Client: What chemical problem does this site on the ATP-dependent RNA helicase HrpA, from Gammaproteobacteria, pose?

Consultant: Its largely helical surface mixes greasy side chains with charged and polar ones. A binder has to cover the former without stranding the latter away from water.

Client: The target sequence is: MNDITVEIAQKVEEILTFTHTLNQRLKGKMDFTMAFALSDIKSQLSGLVYQGFVQKSGYHRLPDLLRYLQAIDKRIDKLAQDVNRDRAAMLRVEQVQQTYQQLLVKLLKSKPIPDEVAEIRYMIEELRVSLFAQQLGTKYQVSDKRILNLIQQF

The starting design, a 92-residue minibinder, is: EEEEPEEILEELFEEFGVDEEEAEKVYRGAVIVLVFFDVEEDDDDDDDETLEEFFDDLEAVAEDVDDPESQEIVEIIALRLLIFLLRARRRR

Folding the sequences together gives this model.
């Protein structure tokens, strides 16, 4: 019992501490040419760590959340070196995100979202790892094409 | 050696540069931690609802801080205190 509680508390602490570090990096005066990437990162962060994220994500997801935060850190490391490469990858993610959002709107009928559809948001996070921080590895093979094909099945 | 919760908090105050507003919230968070720690010691019930209530209570204390960065600091310090206490219990 204490071992499980310690593991959960430690993982949440790691996530919050890493988020704090990322927010400090984002406050650093970065070049204006990075503005779109920084906006995308801030939006991504607010969707990963927010009021109630522990319960909403579930304890089993916490290690994934930390890996997604680490991927943001790696993206920031690379951003100044090739802003155009980052922008190209970001646009691929945005297309998938927009298509996913359209699916969620279509399903907006007072029904609970099916678990399979809810999982797609984390597939999009794995896509971000593959595009911005491939060295961290993904939980499974992922691509924008595979996610888009999956969305069409609903 | 025996370490008191207040000594751990003082160390964390220095690490994060806790100001007067944050200090008040950190102490409220510490109370939440100590209450939760006592419940876990008795092992009266191991359901996930107790841990969920802890996170809800801690987040509520952190919400009173207007600055999101300070909210993070309050929660981080509370969790480090809890982890310290739980690990110290395991050594006994």
């Amino acid at each position: 019992m204490n071992d499980i509680t310690v593991e959960i508390a430690q993982k949440v602490e790691e996530i919050l501490t890493f988020t704090h570090t990322l927010n400090q990096r984002l406050k650093g005066k970065m070049d204006f040419t990075m503005a779109f990437a920084l906006s995308d990162i801030k939006s991504q962060l607010s969707g990963l760590v927010y009021q109630g994220f522990v319960q909403k994500s579930g304890y089993h997801r916490l290690p994934d959340l930390l890996r997604y935060l680490q991927a943001i850190d790696k993206r920031i490391d690379k951003l100044a070196q090739d802003v155009n490469r980052d922008r190209a990858a970001m646009l691929r993610v945005e297309q998938v995100q927009q298509t996913y959002q359209q699916l969620l709107v279509k399903l907006l009928k007072s029904k609970p979202i099916p678990d399979e559809v809810a999982e797609i948001r984390y597939m999009i996070e794995e896509l971000r790892v593959s595009l911005f921080a491939q060295q961290l590895g993904t939980k499974y093979q992922v691509s924008d094409k595979r996610i888009l094909n999956l969305i069409q099945q609903f | 050696e025996e370490e008191e919760p207040e000594e751990i908090l003082e160390e964390l105050f220095e690490e994060f540069g806790v100001d007067e507003e944050e200090a008040e919230k950190v102490y409220r968070g510490a109370v939440i931690v100590l209450v939760f720690f006592d419940v876990e010691e008795d092992d009266d019930d191991d359901d996930d609802e107790t841990l969920e209530e802890f996170f809800d209570d801690l987040e509520a204390v952190a919400e009173d801080v207007d600055d999101p960065e300070s909210q993070e600091i309050v929660e981080i310090i509370a969790l480090r205190l809890l982890i310290f206490l739980l690990r110290a219990r395991r050594r006994r």

Consultant: Every structure and outcome here is a prediction, with no measured affinity behind it. Each design is compared with the working design, the best so far.

Client: Take the binder swaps Glu40Trp, Leu51Asp and Arg89Leu. Leu51, in helix 3, rests on target Ile8 and Tyr59. Glu40 and Arg89 only graze the start of the target chain.

Consultant: Computed binding goes down sharply, and no reliable pose emerges. Putting a carboxylate against a greasy patch is a likely cost, though the swaps cannot be separated.

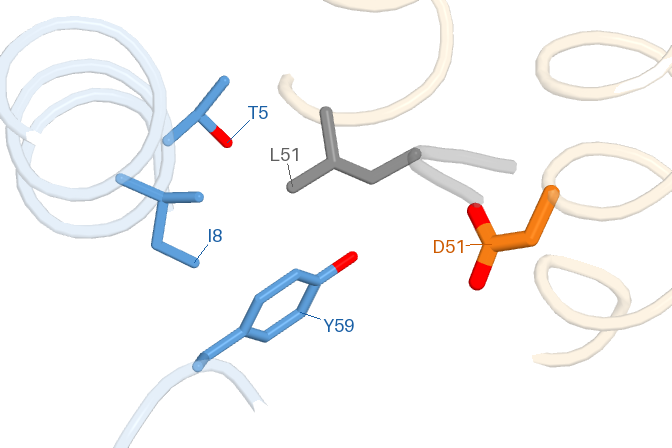
Leu51Asp overlaid on the earlier pose by target Thr5, Ile8 and Tyr59, with the old side chain gray, the new orange and target residues blue. Throughout, dashed lines are the polar contacts of just the one model drawn; some don't hold up in repeat predictions, and the text doesn't count them.

Client: What about Glu40Pro, Leu82Val and Arg87Met? In helix 4, Leu82 brushes target Ala9, while Arg87 lies against target Val6 and hydrogen-bonds to Gln10.

Consultant: This is a much poorer predicted binder, with no dependable placement. Proline may disturb helix 2, where Glu40 sits.

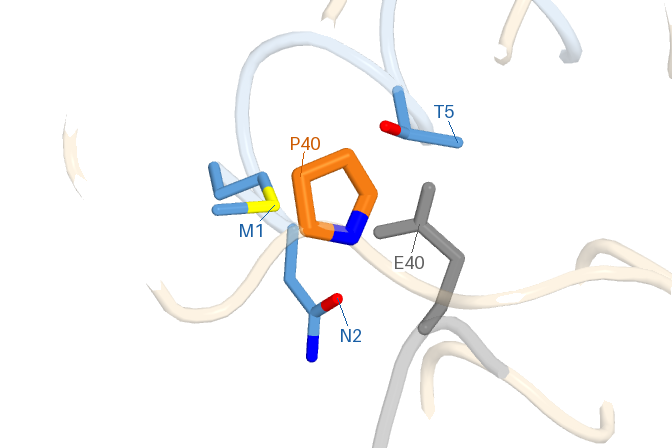
Glu40Pro overlaid on the earlier pose near target Met1, Asn2 and Thr5.

Client: And Glu40Phe, Asp56Glu, Glu59Asp and Ile83Ser? Asp56 hydrogen-bonds to target Gln55, and Glu59 to the backbone of target Gly52. Ile83 covers target Ala9, Gln10 and Glu13.

Consultant: Computed binding goes far down, leaving the pose uncertain. Aspartate may fall short of that backbone, and serine offers little of isoleucine's packing surface.

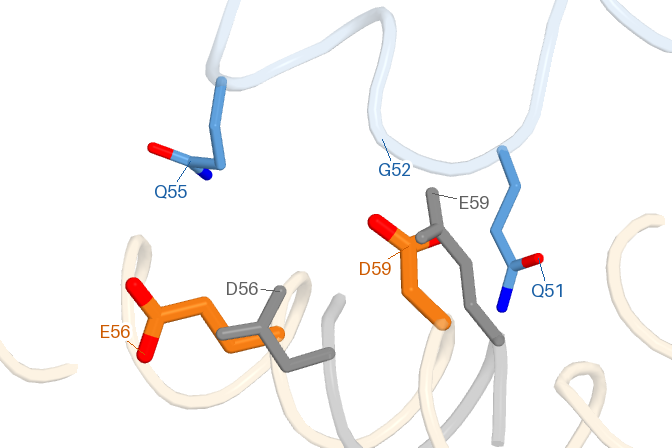
Glu59Asp and Asp56Glu with target Gln51, Gly52 and Gln55.

Client: How do Glu40Gly, Asp46Glu and Arg87Phe fare? Asp46, in a loop, skims target Met1, and Arg87 meets target Val6 and Gln10.

Consultant: They give a far poorer predicted binder that cannot be placed confidently. Glycine might loosen helix 2, or a rigid ring might fit badly beside target Gln10.

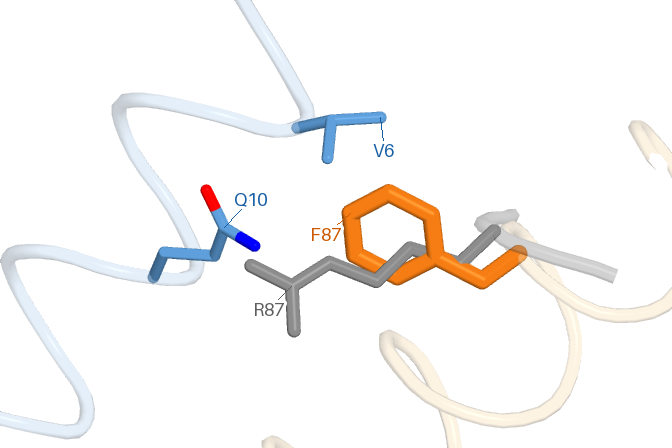
Arg87Phe with target Val6 and Gln10.

Client: Consider Glu40Gln, Glu52Arg, Phe55Tyr and Glu59Gly. Glu52 leans on target Gln55 with a backbone hydrogen bond, Phe55 sits on target Ile8, Val12 and Val54, and Glu59 holds the target's Gly52 backbone.

Consultant: Computed binding goes down a long way. Tyr55 keeps the same neighbors, and Arg52 still touches target Gln55, with a backbone bond to Tyr59. Gly59 loses the Gly52 bond, and Arg87 releases target Gln10. The missing Gly52 bond, or a hydroxyl in a greasy patch, could be responsible.

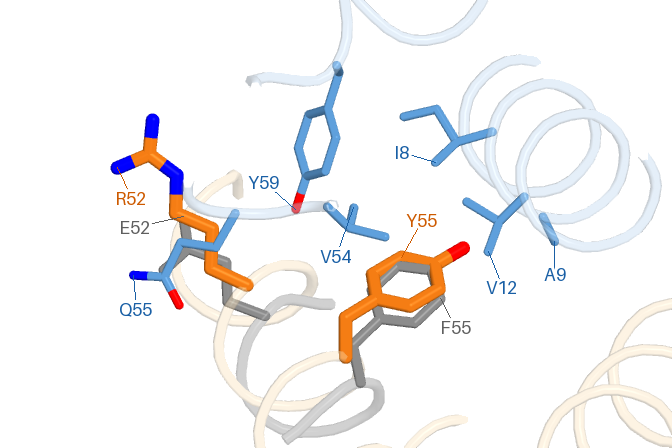
Phe55Tyr and Glu52Arg with target Ile8, Val12, Val54, Gln55 and Tyr59.

Client: What of Glu40Asp, Leu51Asn, Ile73Phe and Arg90Lys? Leu51 covers target Ile8 and Tyr59, Ile73 touches target His20, and Arg90 forms a salt bridge with target Asp3.

Consultant: The result is a much poorer predicted binder with no trustworthy pose. Asparagine, like aspartate, probably suits Leu51's greasy surroundings badly. Every design altering Glu40 has also lost, but never with that swap alone.

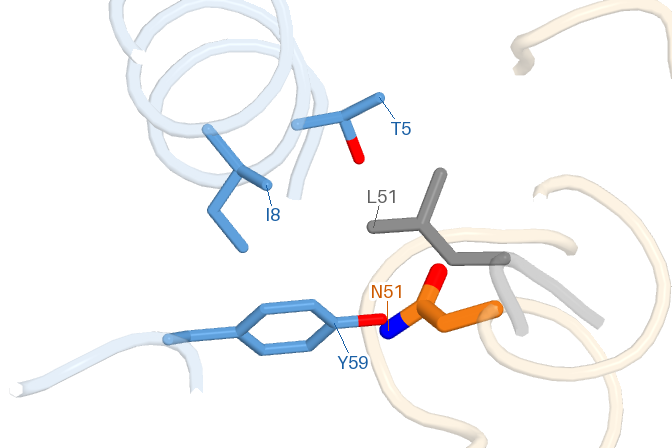
Leu51Asn overlaid on the earlier pose by target Thr5, Ile8 and Tyr59.

Client: Now Phe36Asn, Ile73His, Leu79Arg and Arg90Asn. Phe36 rests on target Thr5 and Leu79 on target Val12 and Glu13, while Ile73 and Arg90 meet target His20 and Asp3.

Consultant: Computed binding goes down steeply, and the placement is unresolved. Arginine might seem a partner for target Glu13, but it probably forfeits leucine's snug fit against Val12.

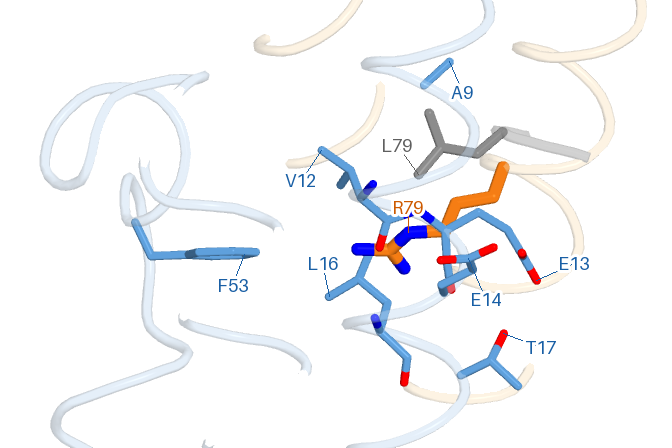
Leu79Arg overlaid on the earlier pose near target Val12, Glu13 and Leu16.

Client: What happens with Val35Glu, Glu52Met, Ala60Asp and Arg87Lys? Val35 and Ala60 have no lasting target contact. Glu52 lies on target Gln55, and Arg87 meets target Val6 and Gln10.

Consultant: Computed binding goes up, and this becomes the working design. Met52 spreads over target Val54, Gln55 and Tyr59, with a backbone bond to Tyr59. Its flexible, uncharged chain may suit that patch better than glutamate or arginine. Glu35 stays clear, and Asp60 grazes target Gln51. Lys87 keeps target Val6 but drops the Gln10 bond, so that bond looks dispensable. Elsewhere, Asp48 gains target Tyr59 and Leu51 gains Thr5, while Glu63 loses its bond to target Gln51 and Glu75 leaves Leu16.

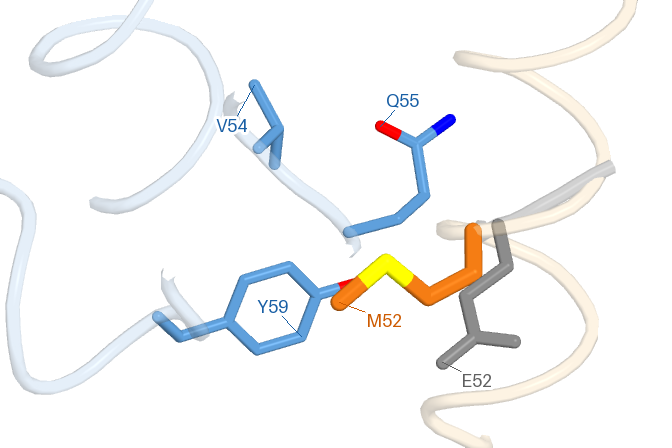
Glu52Met with target Val54, Gln55 and Tyr59.

Client: And Asp46Glu, Leu79Gln and Leu86Phe? Asp46 now rests on target Met1, Leu79 on target Val12 and Glu13, and Leu86 on target Val6.

Consultant: That makes a far poorer predicted binder, without a credible pose. Glutamine may be too polar beside target Val12, and phenylalanine too bulky beside Val6.

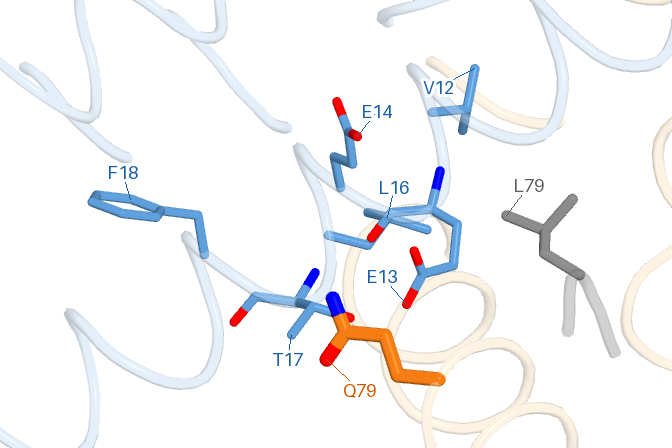
Leu79Gln overlaid on the earlier pose near target Val12, Glu13 and Leu16.

Client: How about Ile32Leu, Asp48Val and Asp56Ala? Ile32 makes no steady target contact. Asp48 lies against target Tyr59 with a backbone bond, and Asp56 hydrogen-bonds to target Gln55.

Consultant: This is a better predicted binder, so all three carry forward into the working design. Val48 touches target Ile8 and Tyr59, plausibly replacing an awkward charge with greasy contact. Leu32 stays off the target, and Ala56 only skims target Gln55, so the old bond seems unnecessary. Met52 gains a backbone bond to target Gln55 and Leu86 reaches Thr5. Phe36 eases off target Thr5, and Leu51 and Met52 stop packing against Tyr59.

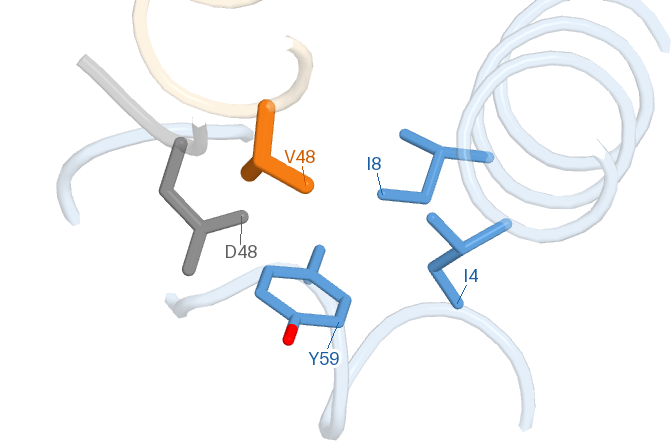
Asp48Val with target Ile4, Ile8 and Tyr59.

Client: Take Phe36Met, Val48Leu, Glu69Asp and Arg90Val. Phe36 grazes target Thr5, and Val48 sits on target Ile8 and Tyr59. Glu69 touches target His20 and pairs with Lys27, while Arg90 pairs with target Asp3.

Consultant: Computed binding goes down. Met36 still only grazes, and Leu48 merely brushes its neighbors, suggesting that compact valine fits better. Asp69 keeps target Lys27 and bonds to Gln24 but leaves His20. Val90 loses the salt bridge, and Leu86 slips off target Thr5. Any of these losses could contribute.

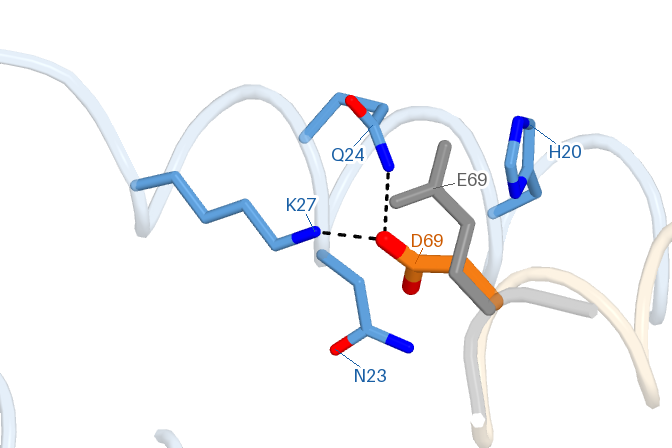
Glu69Asp with target His20, Asn23, Gln24 and Lys27.

Client: What about Glu59Asn, Ile76Lys, Leu82Gln and Leu86Thr? Glu59 meets target Gln51 and Gly52, and Ile76 covers target Leu16, Thr17 and His20. Leu82 brushes target Ala9, and Leu86 rests on target Thr5 and Val6.

Consultant: It is a much poorer predicted binder, and no pose is convincing. Helix 4 probably loses greasy packing, with lysine bringing a charge against target Leu16.

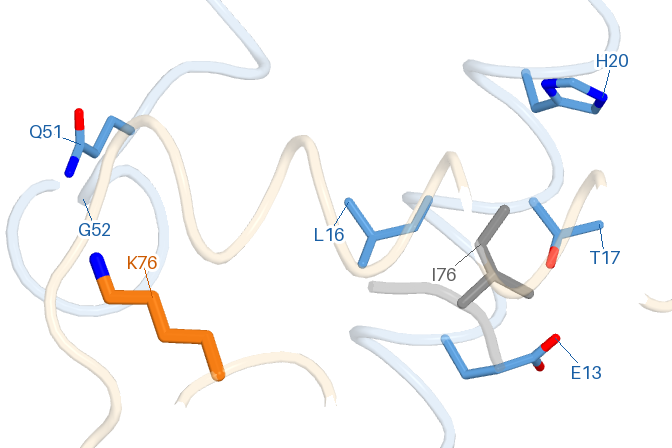
Ile76Lys overlaid on the earlier pose near target Leu16, Thr17 and His20.

Client: And Glu72Ala, Leu79Gln and Arg90Asn? Glu72 hydrogen-bonds to target His20 and Asn23. Leu79 lies on target Val12 and Glu13, and Arg90 pairs with target Asp3.

Consultant: Computed binding goes down heavily, with no settled pose. Alanine cannot make those side-chain bonds, and glutamine again puts a polar group beside target Val12. Either may matter.

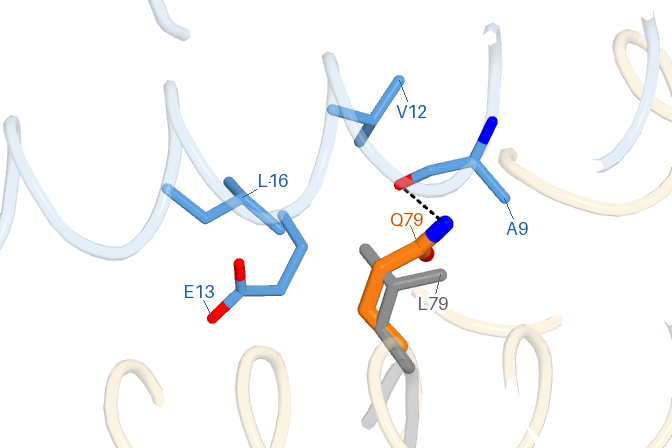
Leu79Gln with target Ala9, Val12, Glu13 and Leu16.

Client: Consider Ile8Phe, Asp47Pro and Asp64Glu. The binder's own Ile8, in helix 1, has no steady target contact, nor has Asp64. Asp47 skims target Asn2 and Thr5.

Consultant: Computed binding goes up, making this the working design. Phe8 and Glu64 stay off the target, and Pro47 only grazes target Thr5, so contacts do not explain the gain. Proline might steady the start of helix 3.

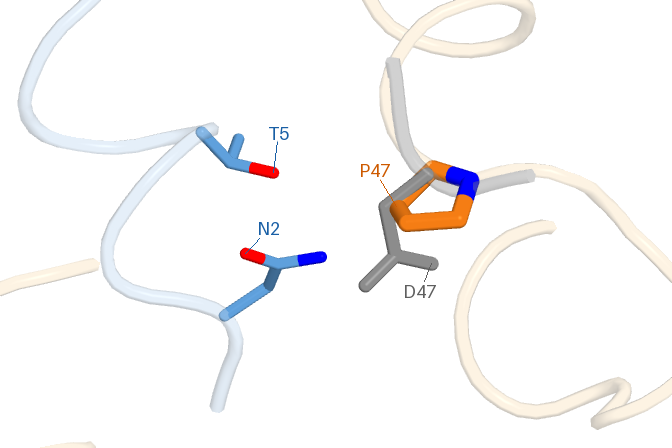
Asp47Pro with target Asn2 and Thr5.

Client: How do Phe16Lys, Glu59Pro, Leu79Asp and Leu86Phe fare? Phe16 brushes target His20, and Glu59 meets target Gln51 and Gly52. Leu79 covers target Ala9, Val12 and Glu13, and Leu86 touches target Val6.

Consultant: They yield a far poorer predicted binder with no reliable placement. Proline could kink helix 3, while aspartate would strip greasy contact and face the like charge of target Glu13.

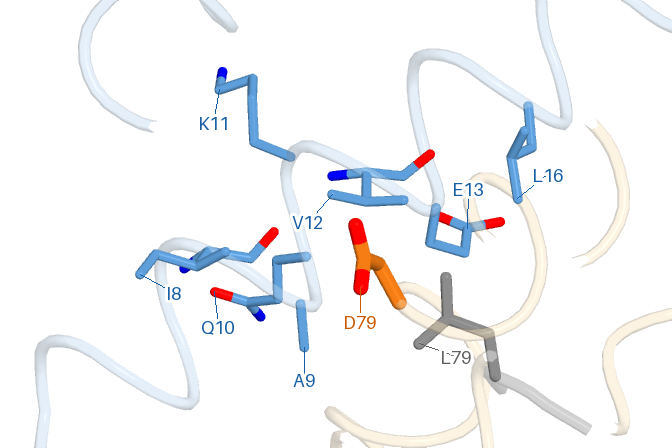
Leu79Asp overlaid on the earlier pose near target Ala9, Val12 and Glu13.

Client: Which design comes out best overall?

Consultant: The working design carrying Ile8Phe, Ile32Leu, Val35Glu, Asp47Pro, Asp48Val, Glu52Met, Asp56Ala, Ala60Asp, Asp64Glu and Arg87Lys. It is a far better predicted binder than the start, with a confidently modelled interface.

Its sequence is: EEEEPEEFLEELFEEFGVDEEEAEKVYRGAVLVLEFFDVEEDDDDDPVETLMEFFADLEDVAEEVDDPESQEIVEIIALRLLIFLLKARRRR

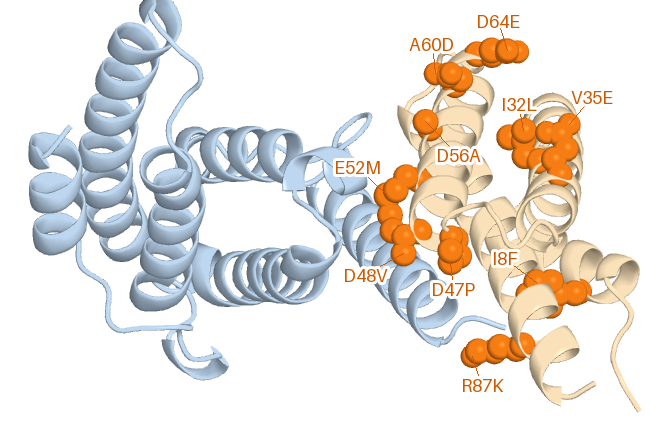
The final complex, with the target pale blue, the binder pale orange and side chains that differ from the start as orange spheres.

Client: So what does this target want from a binder?

Consultant: The predictions favor greasy side chains along two binder helices. On helix 3, Val48, Leu51, Met52 and Phe55 cover the patch around target Ile8, Val12, Val54 and Tyr59. On helix 4, Ile73, Ile76, Leu79, Ile83 and Leu86 follow the target helix from His20 back to Val6.

Around these, they favor long polar side chains. Binder Glu59 reaches the target's Gly52 backbone, Glu63 its Gln51, Glu69 its Lys27, Glu72 its His20 and Asn23, and Arg80 its Glu13 and Thr17.

They disfavor polar or charged replacements at binder positions 51, 76, 79 and 83, and giving up glutamate at 59. Extra bulk at 48 or 86 also accompanies losses. Because swaps always come in groups, each preference remains an inference.